The target is a substrate-binding domain-containing protein from Acinetobacter, possibly just one domain of it.

Target sequence: LCNKALFLFHKIVKVEILPVTALYNNQPKYSFNELFPLLSYSKQAYLRKCVDDIIENQLNYRILYETDNASDLKELVLQGLGIAWLPKLLVEKEIAENKLKIVEPINFHTYQDVYIIRRKIVLSKRINYIWDFLTSQEFK

Starting nanobody (VHH), numbered sequentially along the chain: QVQLVESGGGLVQPRGSLRLSCAASGFISSFNFMSWYRQAPGKEREMVSTIKLDTGRTNYSDSVKGRFTISRDNAKNTVYLHMNSLKPEDTAVYYCNATNREDNPWGQGTQVTVSS

Folding the sequences together gives this model.
Amino acid sequence: LCNKALFLFHKIVKVEILPVTALYNNQPKYSFNELFPLLSYSKQAYLRKCVDDIIENQLNYRILYETDNASDLKELVLQGLGIAWLPKLLVEKEIAENKLKIVEPINFHTYQDVYIIRRKIVLSKRINYIWDFLTSQEFK
Amino acid sequence: QVQLVESGGGLVQPRGSLRLSCAASGFISSFNFMSWYRQAPGKEREMVSTIKLDTGRTNYSDSVKGRFTISRDNAKNTVYLHMNSLKPEDTAVYYCNATNREDNPWGQGTQVTVSS
């Protein structure tokens, strides 16, 4: 991570992070009603903190897997190994195809803020133009 | 079903090294992930290391990062766990696991004991 004193940060989008699981007999394979296997981000990952902030002391889980790679978590959850919190854009196709199901209740969704970052020392007009353009946009 | 057989466990002194092997009865390339887990007495089975077989990308639990290395030999249908700088807290039964969309076999485990 960078030294924040030397950089400018601008939030451009908030990405929804959904708890999903595979289906078994047309039902979600895992639920929040019992101890579930959690397919988790590594302890240093931003998404780990986002998820921990909403599930610690609220849900009963055991961490089965840890990785920094959301695509690996998607593959593992499709194999029916547990519940994973994944970006909506990464899994929306599989949800629409009934390969994954959002785990109820929906109050366990969280969000990831996405930023663009530049150094406070600006050296070119082109970089300033790109920054001004991006910071004036709303992204989804 | 593909069978997995672990070997290479044993008694080792602290700060010692050990290599575990997981031999598959079929092609390991048929799986997406192969992993090592361990279970100490009175504890839950926990992930140690994983290799994604199509890319070779590895992943490690924080407790073993920098000390353990997972590798594979596709020709021998074998995955290895190279364990260095062993500590008494690494004492456990180590299990090999493989998974794809259809199958999730486990080995029988191999005991690793690090003397105190």

Nothing here is measured: the structures and the binding outcomes are all computed predictions.

The first round changes the binder's N59→S in CDR2, and predicted binding is far looser than for the parent, meaning the best design so far. N59 hydrogen bonds to the backbone of target E66 and rests against target T67, both in a strand. With serine, no reliable pose emerges. The shorter side chain may not reach the strand in this arrangement.

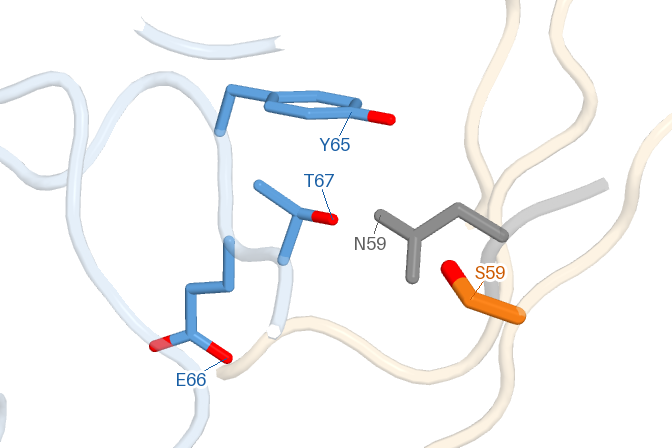
N59→S beside target Y65, E66 and T67, with the old side chain gray, the new one orange and target residues blue. Each close-up shows one of several predicted models, with close polar atoms joined by dashes; some don't hold up in repeat predictions, and the text doesn't count them.

Next comes T99→S in CDR3, and this binder is predicted to bind more strongly than the parent. T99 hydrogen bonds to target Q79 and packs against target L81. Serine keeps the hydrogen bond and gives up the packing, while binder N104 now meets L81. Removing the methyl group may let the loop settle more comfortably. T99→S is carried forward.

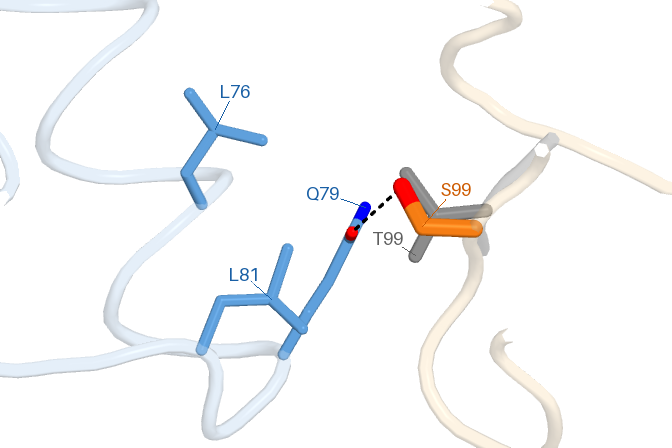
T99→S with target L76, Q79 and L81.

The computed effect of N104→L, also in CDR3, is strongly negative. N104 lies against target L81, so leucine would seem a natural hydrophobic partner, yet the model cannot place this binder with any certainty. Asparagine may support the loop's shape, but the contacts don't explain the loss.

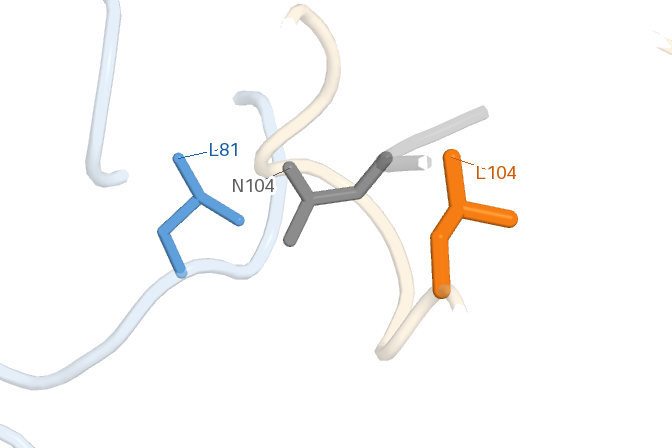
N104→L near target L81, with the variant overlaid on the parent's pose.

With N59→E and N100→L together, predicted affinity decreases. The binder sits differently, and E59 lies against target L64, Y65 and L81 instead of E66 and T67. In CDR3, N100 only grazes target Q79, and L100 finds no lasting partner. A carboxylate among largely nonpolar side chains could be costly, though neither change is tested alone.

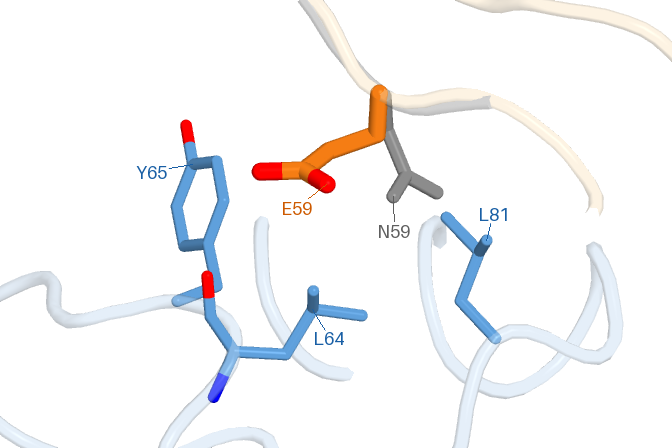
N59→E with target L64, Y65 and L81, the old binder overlaid on the new pose.

Pairing F33→W with N59→S gives a binder that is likely far looser than the parent. F33, in CDR1, lies on the target helix carrying D72, E75 and L76, while N59 holds the strand. The variant has no dependable pose. Since N59→S already had that result on the starting design, this says little about tryptophan itself.

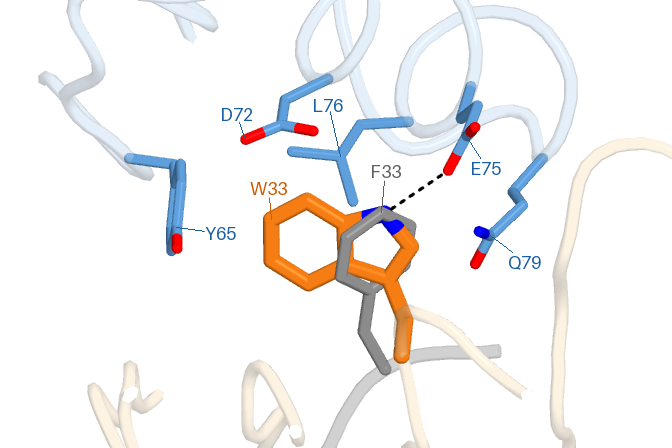
F33→W with target Y65, D72, E75, L76 and Q79.

R57→E, in CDR2, is modelled to bind much more weakly than the parent. R57 forms a salt bridge with target D72, and with glutamate there is no convincing complex. The likely reason is that reversing the charge both removes an attraction and sets one carboxylate against another.

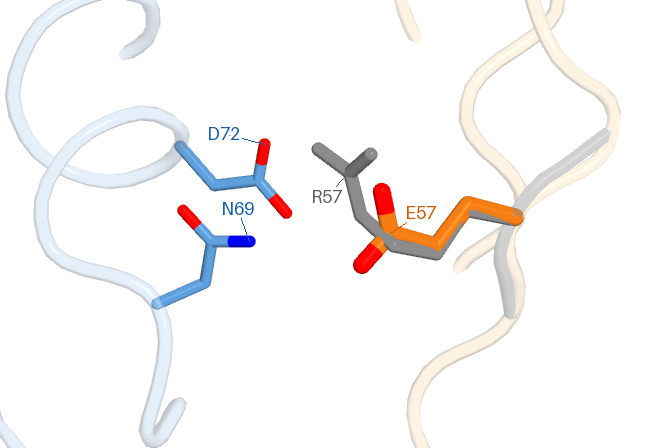
R57→E near target N69 and D72, with the variant overlaid on the parent's pose.

The predicted effect of K52→F on binding is sharply negative. K52, also in CDR2, forms a salt bridge with target E75, one helical turn from D72. A phenyl ring offers that carboxylate neither a charge nor a hydrogen bond, which may be why the binder no longer finds a well-defined position.

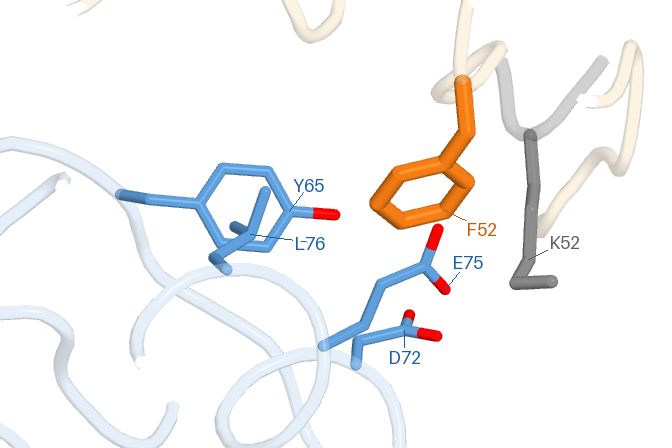
K52→F with target Y65, D72, E75 and L76.

After K52→R plus R57→E, expected affinity falls steeply. The parent's salt bridges, from K52 to target E75 and from R57 to target D72, give way to an uncertain pose. Arginine preserves the charge at 52, but R57→E is enough to cause such a drop alone, so all we learn is that K52→R doesn't rescue it.

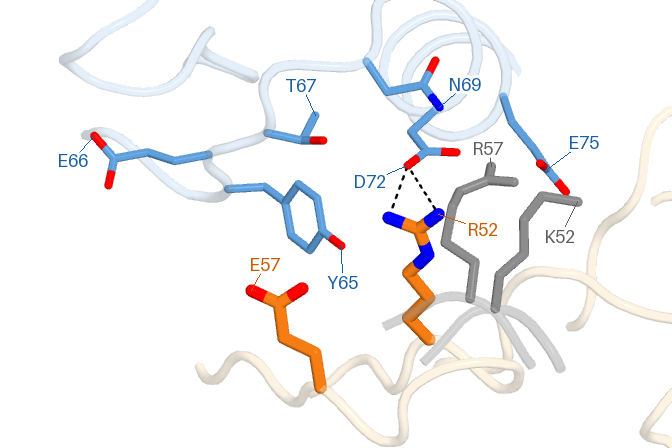
K52→R and R57→E with target Y65, E66, T67, N69, D72 and E75.

T50→Y with N59→S, both in CDR2, yields a binder likely tighter than the parent. T50 packs only against target Y65. Tyrosine keeps that contact and extends to target T67 and D72, packing against and hydrogen bonding to both, while S59 merely brushes target E66 and T67. Binder E44 loses its contact with target R62, and binder D54 comes close to the like-charged target E75.

Because N59→S alone was so damaging earlier, the plausible reading is that the ring compensates by bridging strand and helix, perhaps using room the serine frees. Both changes stay in the parent.

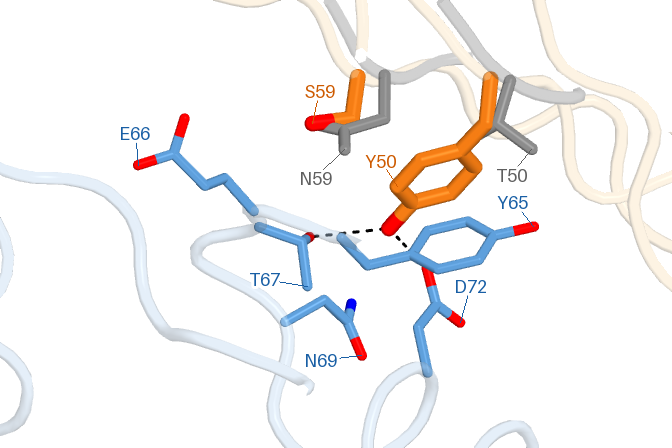
T50→Y and N59→S with target Y65, E66, T67, N69 and D72.

Y50→T combined with N100→R is predicted to bind far more weakly than the parent. The ring spanning target Y65, T67 and D72 is gone, arginine replaces a residue that hardly reaches target Q79, and no trustworthy pose remains. This recreates the T50 and S59 pairing that fared badly before, although R100 could also contribute.

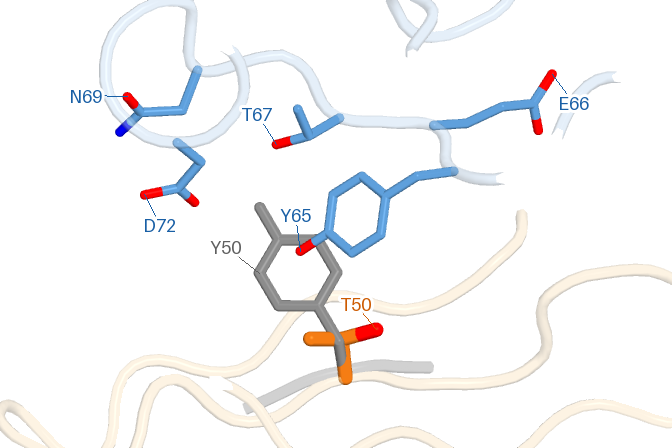
Y50→T with target Y65, E66, T67, N69 and D72.

The modelled effect of R57→W with N97→E is heavily negative. In this parent, R57 lies against target N69 as well as pairing with target D72, and N97 in CDR3 just skims target Y65. The variant cannot be placed reliably. Losing the salt bridge is a reasonable suspect, but so is adding a negative charge near an acidic surface.

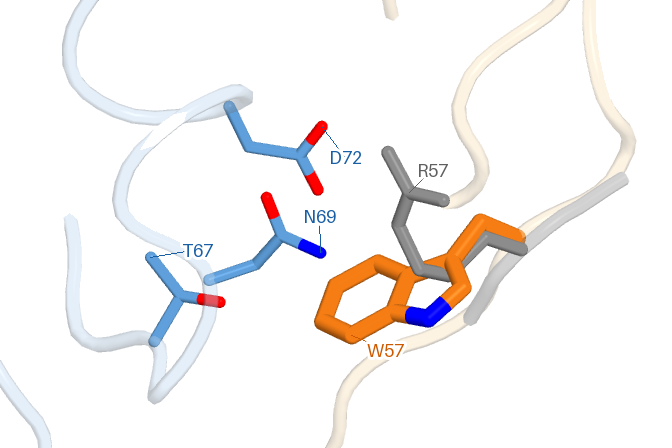
R57→W near target T67, N69 and D72, with the variant overlaid on the parent's pose.

Following F33→W and S99→F, predicted affinity drops a long way. F33 covers target D72, E75 and L76, and S99 hydrogen bonds to target Q79. Both replacements are bulkier, and phenylalanine has no hydroxyl to offer. Crowding against the helix could explain why no clear pose is found, without showing which change matters more.

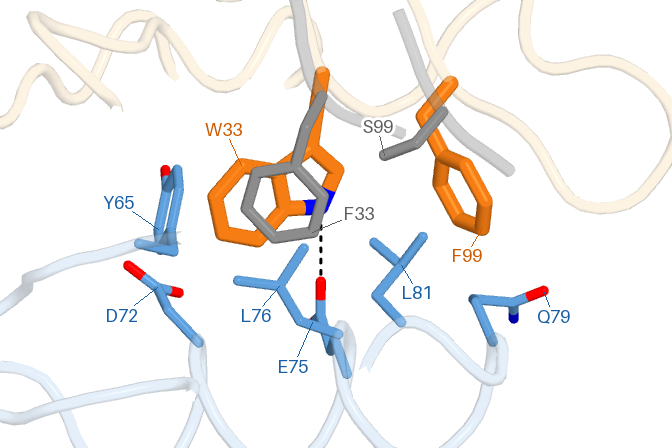
F33→W and S99→F with target Y65, D72, E75, L76, Q79 and L81.

F33→N together with Y50→H makes the binder likely much looser than the parent. F33 covers the target helix at D72, E75 and L76, and Y50 links target D72 to Y65 and T67. With smaller, more polar side chains at both positions, the docking becomes unreliable. Too little buried nonpolar surface is a plausible cause, though the two changes can't be separated.

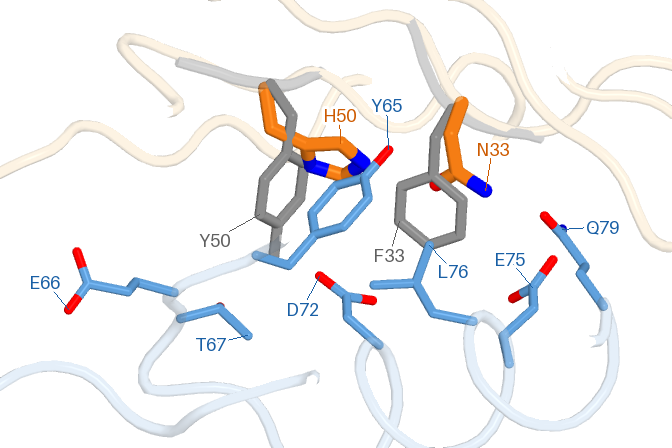
Y50→H and F33→N near target Y65, T67, D72, E75, L76 and Q79, with the variant overlaid on the parent's pose.

R57→K with R101→K is computed to bind far more weakly than the parent. R57 engages target N69 and D72, and R101 in CDR3 leans on target Q79. Both charges survive, yet the model settles on no credible complex. Arginine's longer reach and flat, hydrogen-bonding guanidinium group may matter at one or both positions.

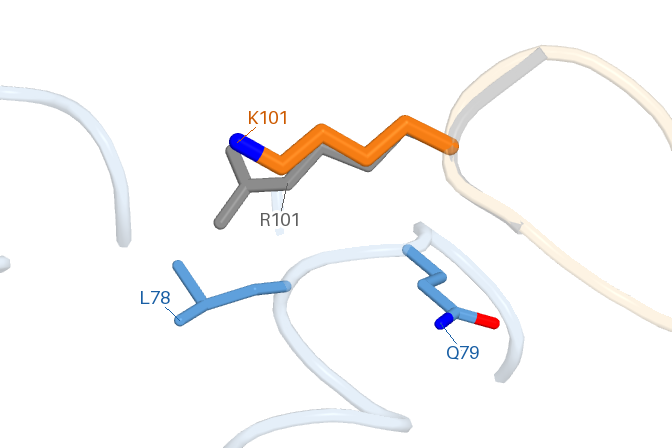
R101→K near target L78 and Q79, with the variant overlaid on the parent's pose.

The predicted effect of N32→S with Y50→F is positive. In CDR1, N32 hydrogen bonds to target E75 and Q79, whereas S32 only just reaches Q79. F50 gives up tyrosine's hydrogen bonds to target T67 and D72 and packs against target Y65, D72, E75 and L76. The pose shifts, bringing binder M47 onto target L64 and ending the close approach of binder D54 to target E75. Binder S35 and Y37 lose their hydrogen bonds to target Y65 and the L64 backbone, respectively.

Better nonpolar packing and less charge repulsion may outweigh the lost hydrogen bonds, though neither change can take the credit alone. Both are carried forward.

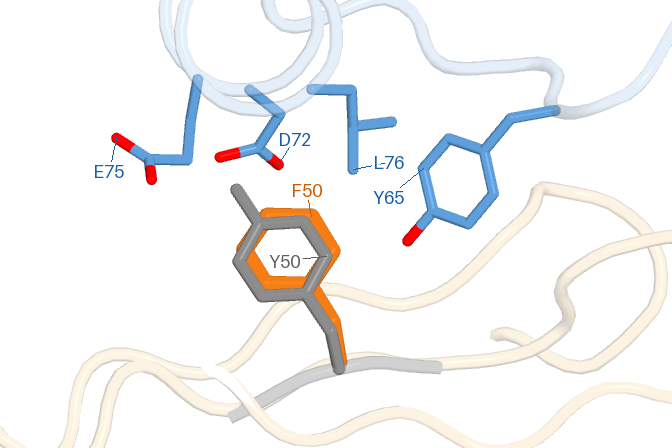
Y50→F with target Y65, D72, E75 and L76, the old binder overlaid on the new pose.

With S32→Q and S99→L, expected affinity decreases greatly. Both serines only graze target Q79 in this parent. Q32 gains a hydrogen bond to it, and L99 packs against target Y65, L76 and L81. However, binder F33 loses its contact with target E75, and binder M47 comes off target L64. The larger side chains may win local contacts at the expense of the overall fit.

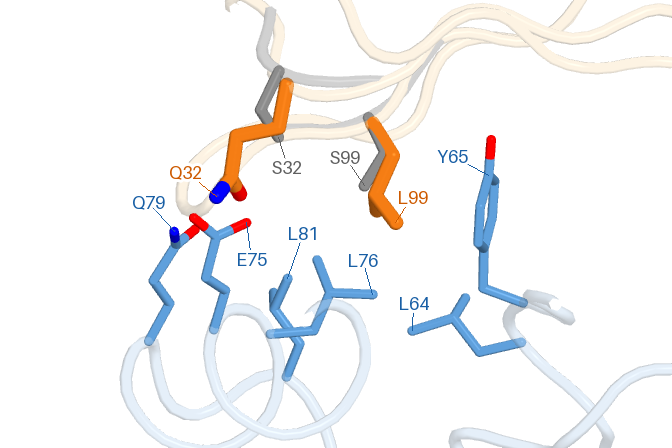
S99→L and S32→Q with target L64, Y65, E75, L76, Q79 and L81, the old binder overlaid on the new pose.

The best design overall is therefore the one from the N32→S and Y50→F round. Relative to the start it carries N32→S, T50→F, N59→S and T99→S, and it is predicted to bind far better, with a confidently modelled interface.

Final sequence: QVQLVESGGGLVQPRGSLRLSCAASGFISSFSFMSWYRQAPGKEREMVSFIKLDTGRTSYSDSVKGRFTISRDNAKNTVYLHMNSLKPEDTAVYYCNASNREDNPWGQGTQVTVSS

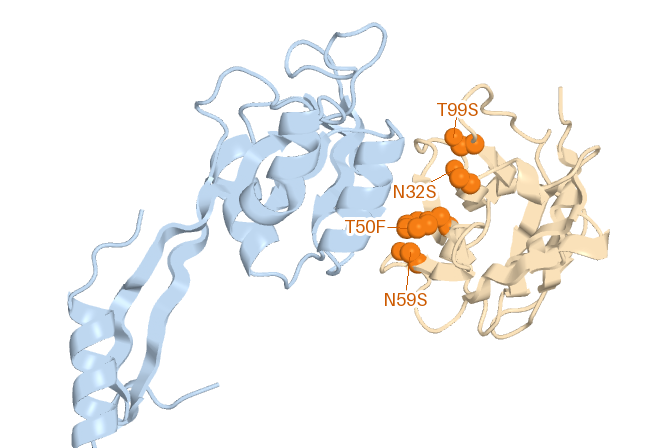
The whole final complex, with the target pale blue, the binder pale orange and the side chains that differ from the start as orange spheres.

For this target, the predictions favor aromatic rings flanked by positive charges. Binder F50 spans target Y65 and the helix at D72, E75 and L76, while binder F33 covers target E75, L76, Q79 and L81. Tyrosine also serves at 50, but phenylalanine appears in the best combination. Binder K52 pairs with target E75 and binder R57 with target D72, and every variant altering either fares far worse, even a charge-preserving double change.

The binder's framework supplies much of the rest. M47 packs against target L64, Y65 and L76 and makes a backbone hydrogen bond with L64, which binder Y37 also touches. Binder E44 and R45 meet target R62, and binder residues 59 to 62 run along target Y65 and E66. At the edges, binder D62 hydrogen bonds to target S42, and binder K65 forms a salt bridge with target D68. These framework residues are never varied, so their importance is inferred from the structure alone.

The predictions also favor small serines at binder positions 32 and 99, and at 59 when an aromatic ring sits at 50. In the final model, S59 hydrogen bonds to target Y65 and D72. They argue against an acid at 57, phenylalanine at 52, leucine at 104 and serine at 59 alongside threonine at 50. With less certainty, since those changes come in pairs, they also discourage replacing F33 or adding bulk at 32 and 99, even where that bulk makes new contacts.